Side-chain swaps in a minibinder designed against an mRNA interferase

The target is an mRNA interferase from Actinomycetota, or possibly one domain of it.

Target sequence: MNFGDIVTVDFGQPIGSEAGFLRPAIVLTADAFLRFRPTTVFVVPLTSTARTFPSHVEIAADDTNGLQTPSCALVEQLRAVAVERCRAPSGNVGPAITHQVLDIISMITGMP

Starting binder sequence: SLSKEEMEKEIREPVAILHEFRDSARKKGSPILRQLYELLFEQFMQSLNPEEREIFERLMKER

Folding the sequences together gives this model.
């Protein structure tokens, strides 16, 4: 498991508009921490049906990322999950997508 | 398995990240960022074995 990997995550039963159930997600925990076998990782869930929204990042399906369909990263739904919820990586979104995701995270996590 | 020197080199990367996060949280004066730093620090500590933890604690104190 590496930074930017796509893993299938079992998010379980959602509440409200939370992303739920089994779906792909982007791993955002840095490789520096992943080397030390963390029990939780930060992930951003993907959806195939998102509407246009400023905190969403569109991702074309390709052989490098291993997505089956065009997807959208729900960056505002960044969360920590237990590593037991994650399946083996199926691909990586690459630096362009991870830079866009990180820019959005930086914008939405600023607090006065 | 890694030598002590190799293990220390590997631990310096997360130490550098945590130092920068701590410094940023202090500079902004954000209680939320400070709490997030403390959670990240604690969770990373819990992932380490005793030898790794000893190195990590020592390196964190260098700054």
């Amino acid at each position: 498991m590496n930074f930017g990997d796509i893993v299938t995550v079992d998010f379980g039963q959602p509440i409200g508009s939370e992303a739920g159930f089994l779906r792909p997600a982007i791993v955002l925990t840095a490789d520096a921490f992943l080397r030390f076998r963390p029990t939780t990782v930060f992930v951003v869930p993907l959806t195939s049906t998102a509407r246009t929204f400023p905190s969403h990042v569109e991702i074309a399906a390709d052989d490098t990322n291993g997505l089956q369909t065009p997807s959208c990263a729900l960056v505002e739904q960044l969360r920590a999950v237990a590593v037991e919820r994650c399946r083996a990586p199926s691909g990586n979104v690459g630096p362009a997508i991870t830079h866009q995701v990180l820019d959005i995270i930086s914008m939405i996590t600023g607090m006065p | 398995s890694l030598s002590k020197e190799e293990m220390e080199k590997e631990i310096r990367e997360p130490v550098a990240i945590l130092h920068e996060f701590r410094d940023s949280a202090r500079k902004k004066g954000s209680p939320i960022l400070r709490q997030l730093y403390e959670l990240l620090f604690e969770q990373f500590m819990q992932s380490l074995n005793p030898e790794e933890r000893e190195i990590f604690e020592r390196l964190m104190k260098e700054r």

All structures and outcomes described here are computed predictions, and none has been confirmed by experiment.

(1) The binder swaps P14A, K28S and I32M together rank higher than the starting sequence, and this variant becomes the working design. In helix 1, Pro14 lies against target Phe33 and Phe36, whereas Ala14 meets target Ala32 and Phe33, and binder Glu10 now reaches target Arg35 and Phe36. Binder Ser28 and Met32 only graze target Gly110 and Thr109, respectively. Removing a proline may let the helix settle more comfortably, although no swap is tested alone.

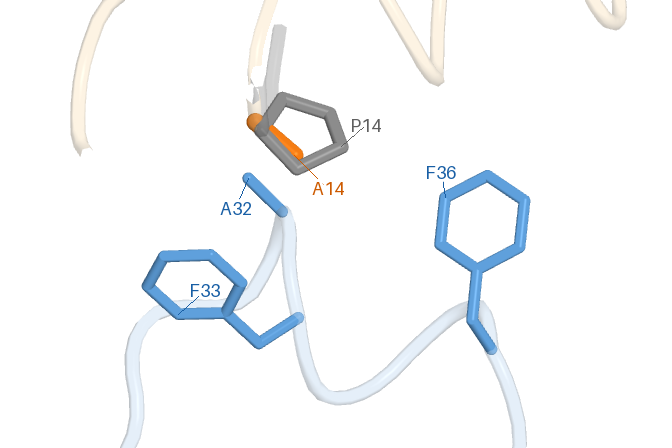
P14A beside target Ala32, Phe33 and Phe36, with the old side chain in gray, the new one in orange and target residues in blue. Throughout, dashed lines are the polar contacts of just the one model drawn; some don't hold up in repeat predictions, and the text doesn't count them.

(2) Combining I17F, L18W and S47E is predicted to be strongly deleterious, so the working design stands. Binder Ile17 and Leu18 both rest on target Phe33, while Ser47 in helix 2 forms a hydrogen bond with the backbone of target Phe36. The variant cannot be placed reliably on the target. Two added aromatic side chains may crowd Phe33, and glutamate cannot donate a hydrogen bond as serine can.

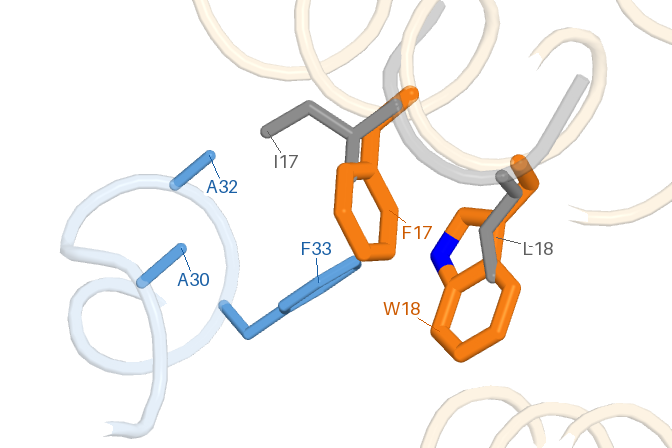
I17F and L18W, superimposed on the earlier design's pose, near target Ala30, Ala32 and Phe33.

(3) The variant carrying S47V and E52D ranks lower and is set aside. Valine lacks the hydroxyl that links binder Ser47 to the target backbone. In helix 3, Glu52 touches target Phe36 and forms a salt bridge with target Arg37, partners that the shorter aspartate might struggle to reach. Either change could matter, but the variant's binding mode is too uncertain to tell.

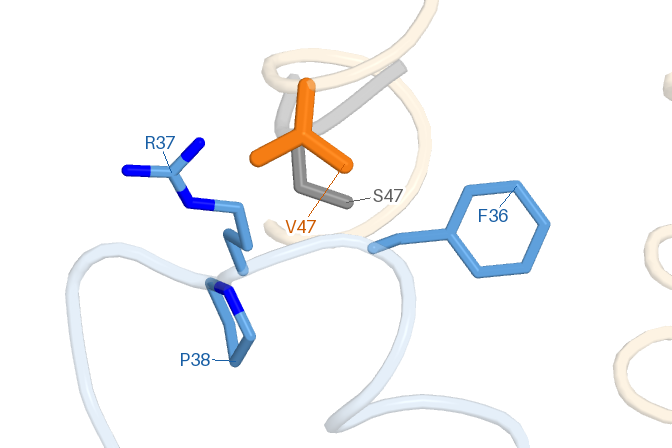
S47V with target Phe36, Arg37 and Pro38.

(4) S24A with R34M is predicted to be neutral, and neither swap is retained. Binder Ser24 in helix 1 sits against target Pro112, while alanine only brushes that residue and target Met111. Position 34 in helix 2 makes no lasting target contact as arginine or methionine. Both sites appear to contribute little.

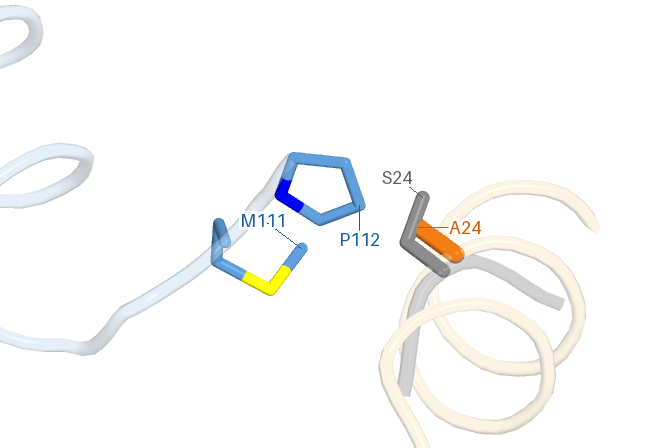
S24A next to target Met111 and Pro112.

(5) Introducing E10D and I11H into helix 1 is computed to be unfavorable, and the pair is dropped. In the working design, Glu10 lies along target Arg35 and Phe36, and binder Ile11 also covers Phe36. No dependable pose emerges for the variant. A shorter acid and a polar imidazole plausibly give the target's aromatic ring less nonpolar surface to rest on.

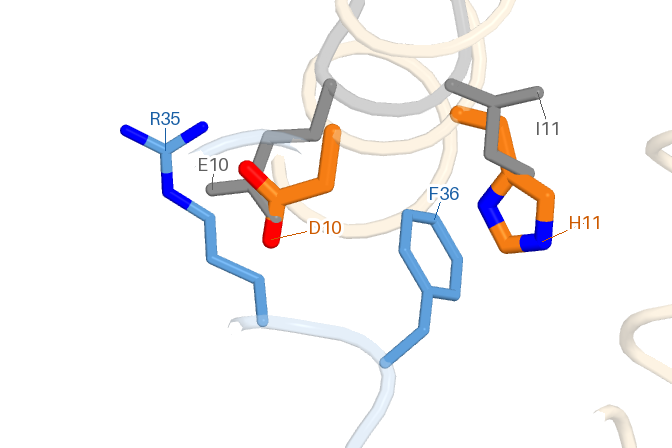
E10D and I11H alongside target Arg35 and Phe36.

(6) With A14S and F44V, the design is expected to be a much weaker binder, and both swaps are discarded. Binder Ala14 fits against target Ala32 and Phe33, while Phe44 in helix 2 spans target Phe33 and Phe36. The variant's placement is unresolved. Valine is probably too small to bridge both rings, and serine brings a hydroxyl into a nonpolar spot, but their effects cannot be separated.

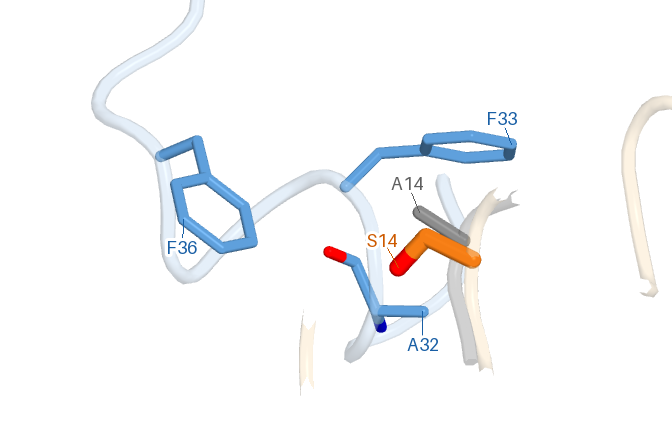
A14S, overlaid on the earlier design's pose, with target Ala32, Phe33 and Phe36.

(7) The swaps L36M and E52W are predicted to diminish binding and are not kept. In helix 2, Met36 engages target Phe42 and Leu78, where leucine only skims Phe42, and binder Met7, Leu39 and Gln43 also gain contacts. However, Trp52 gives up the glutamate's contact with target Phe36 and its salt bridge to target Arg37. Binder Ser47 loses its hydrogen bond, and Ala14 parts from target Ala32. These losses seem to outweigh the gains.

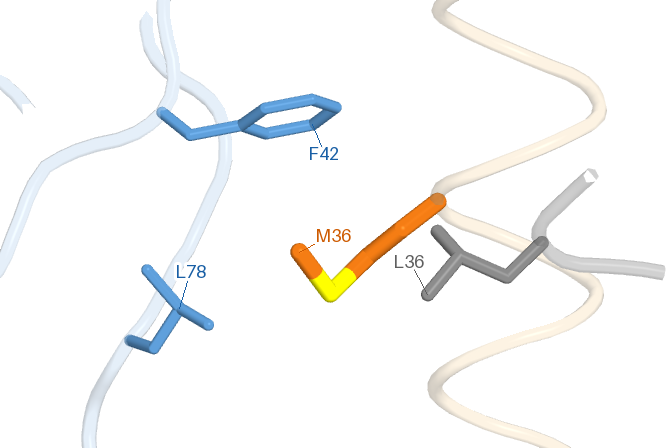
L36M with target Phe42 and Leu78.

(8) The single swap Q43I ranks far higher and enters the working design. In helix 2, Gln43 forms a hydrogen bond with target Thr40, whereas Ile43 packs against both Thr40 and Phe42 on the target strand. Binder Leu39 also gains contact with Phe42, and binder Ser30 bonds to the backbone of target Thr109. Binder Ser47 trades its hydrogen bond for packing on target Phe36, and the salt bridge from Glu52 to target Arg37 disappears. Nonpolar coverage of the strand thus appears more valuable than the polar interactions surrendered.

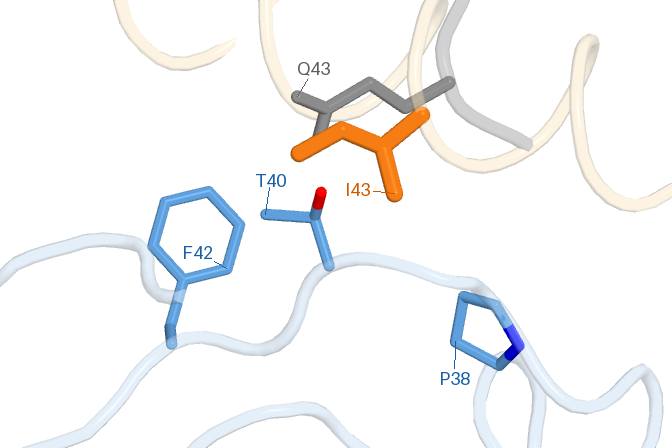
Q43I among target Pro38, Thr40 and Phe42.

(9) Pairing L36F with L39V in helix 2 is computed to be unfavorable, leaving the working design unchanged. Binder Leu36 lightly touches target Phe42 and Thr109, but phenylalanine in its place finds no stable partner. Binder Val39 keeps the leucine's contact with Phe42, while neighboring Leu40 loses its own. The rigid ring or the beta-branched valine may disturb how the helix lies on the strand.

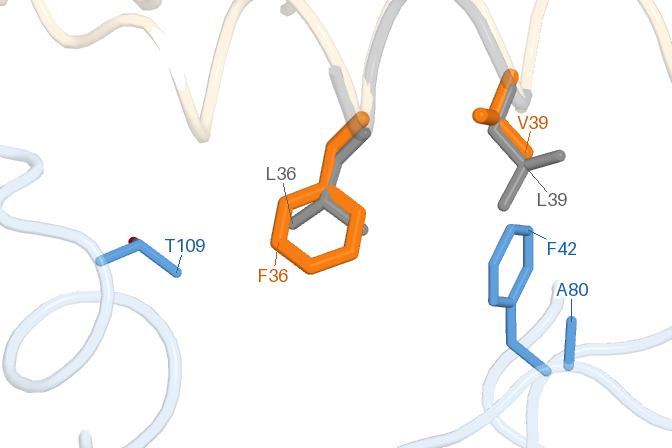
L36F and L39V near target Phe42, Ala80 and Thr109.

(10) L39Q together with K61A is predicted to boost binding, and both are carried forward. Binder Gln39 rests on target Phe42 as leucine does, so this site evidently tolerates a polar tip. Position 61 in helix 3 has no steady partner on the target before or after. Binder Met32 gains contact with target Ile108, which may help, but the contacts do not reveal which swap is responsible.

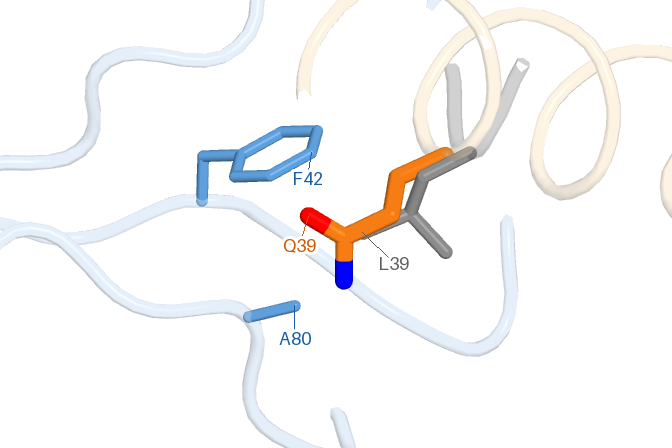
L39Q beside target Phe42 and Ala80.

(11) A variant with E10Y and L33E ranks lower and is not adopted. Binder Glu10 at this stage touches target Phe36, and tyrosine adds target Arg35, although binder Ala14 loses target Ala32. In helix 2, Glu33 keeps the leucine's partners, target Thr109 and Met111. The likely cost is a charge placed against largely nonpolar surface, since keeping the same neighbors does not guarantee suitable chemistry.

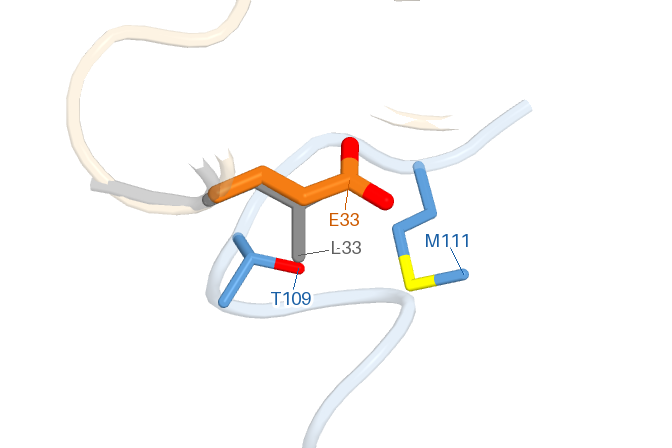
L33E with target Thr109 and Met111.

(12) The helix 1 swaps A16D and K27R leave the ranking about the same and are not taken up. Binder position 16 has no persistent target contact with either side chain, and the glancing contact of Lys27 with target Pro112 is absent with arginine. This fits a peripheral role for both positions.

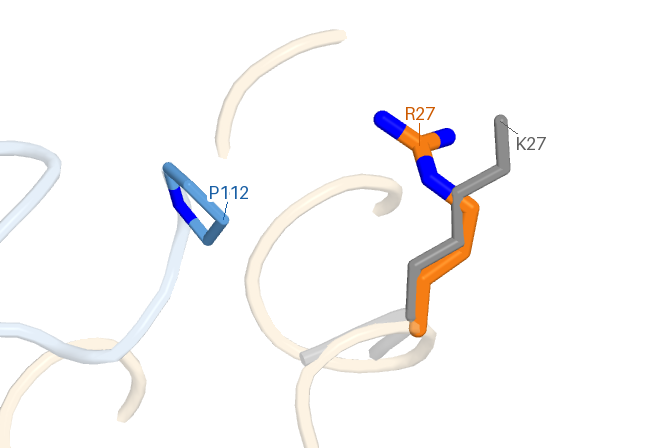
K27R near target Pro112.

(13) M32W combined with L36V is predicted to diminish binding greatly, so the working design is unaltered. Binder Met32 reaches target Ile108 and Thr109, but tryptophan retains only Thr109. Binder Val36 loses the leucine's light contacts with target Phe42 and Thr109, and the hydrogen bond from binder Ser30 also goes. A bulky indole and a shortened side chain one turn away may together unseat this end of helix 2.

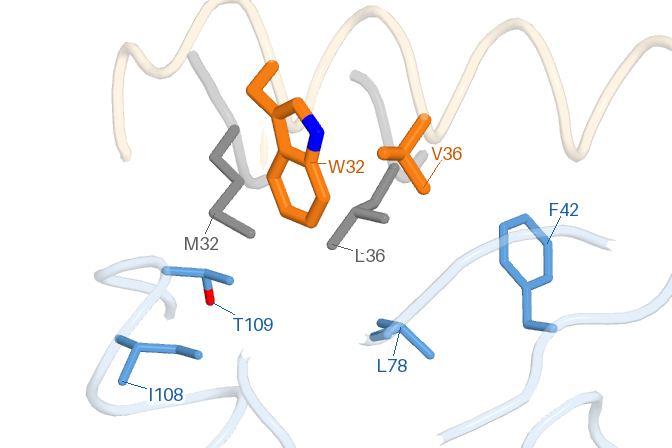
M32W and L36V with target Phe42, Leu78, Ile108 and Thr109.

(14) The pair E10Q and F21M is predicted to be beneficial and joins the working design. Binder Gln10 lies against target Arg35 as well as Phe36, the glutamate's only partner. Position 21, also in helix 1, makes no consistent target contact in either form. Tyr10 reaches the same two residues in a lower-ranking variant, so the added contact is an incomplete explanation, and an indirect effect of Met21 remains possible.

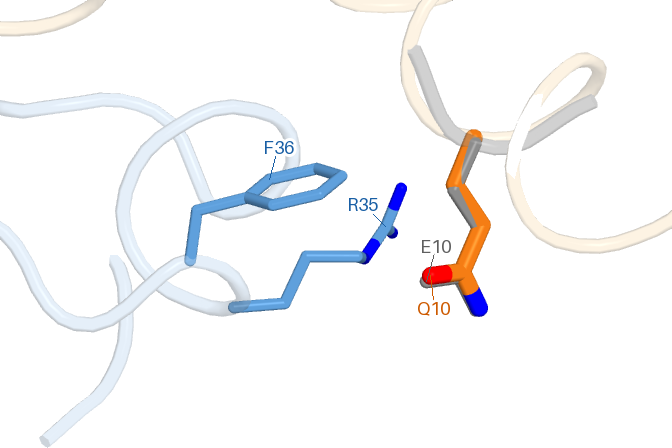
E10Q alongside target Arg35 and Phe36.

(15) With M32L and L48R, the variant is expected to be a weaker binder and is set aside. Binder Leu32 keeps target Thr109 but loses Ile108, and Arg48 in the loop after helix 2 abandons the leucine's contact with target Phe36, as does binder Ser47 its own. Binder Ile43 shifts from target Thr40 and Phe42 to Phe33. Contacts gained by binder Met21 and Gln39 apparently fail to compensate for this rearrangement.

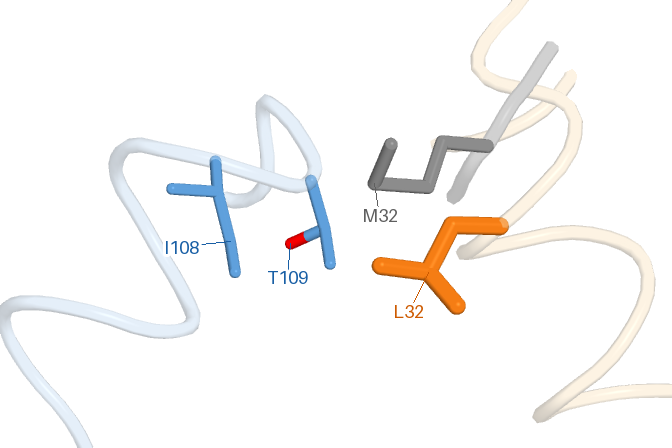
M32L next to target Ile108 and Thr109.

(16) Making A14F and I43S together is computed to be highly unfavorable, and neither is kept. Binder Ala14 sits close against target Ala32 and Phe33, where a phenyl ring may not fit. Serine at binder position 43 removes the hydrocarbon that covers target Thr40 and Phe42. Both explanations rest on the working design's contacts, because the variant has no well-defined position on the target.

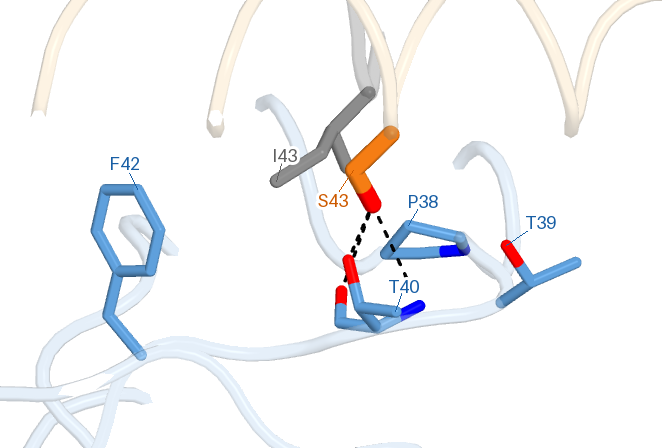
I43S with target Pro38, Thr39, Thr40 and Phe42.

(17) The variant bearing L18W and S30T ranks far lower and is discarded. Binder Leu18 leans on target Phe33, and Ser30, in the loop before helix 2, bonds to the backbone of target Thr109. As in variant 2, which shares L18W, no trustworthy complex is predicted. This casts suspicion on the size of tryptophan, although threonine's extra methyl group could also disturb the loop.

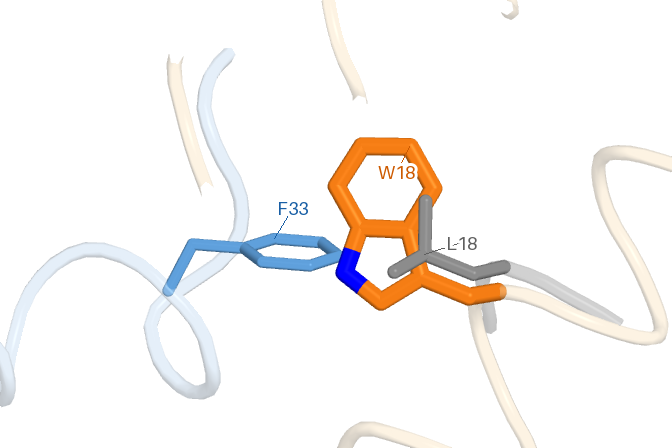
L18W, superimposed on the earlier design's pose, beside target Phe33.

The best design overall is variant 14, which carries E10Q, P14A, F21M, K28S, I32M, L39Q, Q43I and K61A. It ranks far higher than the starting binder, and its interface is predicted with confidence.

Final binder sequence: SLSKEEMEKQIREAVAILHEMRDSARKSGSPMLRQLYEQLFEIFMQSLNPEEREIFERLMAER

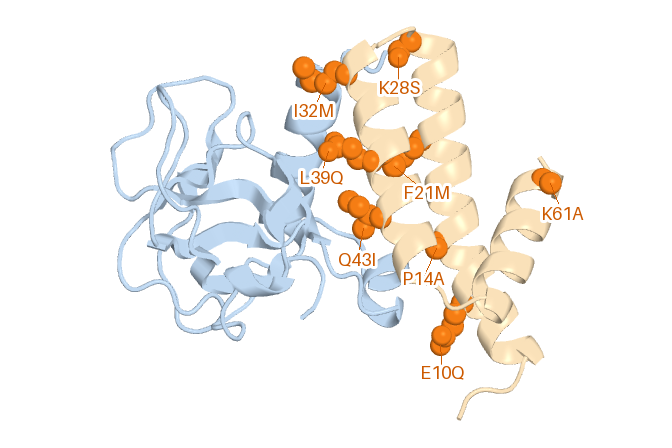
The whole final complex, with the target in pale blue, the binder in pale orange and side chains that differ from the start as orange spheres.

The predictions favor a largely nonpolar binder face that covers three parts of this target. Target Phe33 and Phe36 are enclosed by binder Ile11, Ile17, Leu18, Phe44 and Leu48, with small side chains at Ala14 and Ser47 and longer polar ones at Gln10 and Glu52. The strand bearing target Thr40 and Phe42 is met by aliphatic binder residues Leu36, Leu40 and Ile43, of which Ile43 has the support of an isolated swap. Near the target's C terminus, Ile108, Thr109 and Met111 are served by the binder's flexible Met32, hydrophobic Leu33 and hydrogen-bonding Ser30.

The predictions disfavor bulky aromatics at binder positions 14, 17, 18, 32 and 52, charges at 33 and 48, smaller side chains at 43 and 44, and the tested replacements for Leu36. Each of these cautions comes from swaps made in combination, so the individual assignments remain tentative. Overall, the modelled interface rewards nonpolar side chains that fit their sites more than it rewards added bulk or any one salt bridge.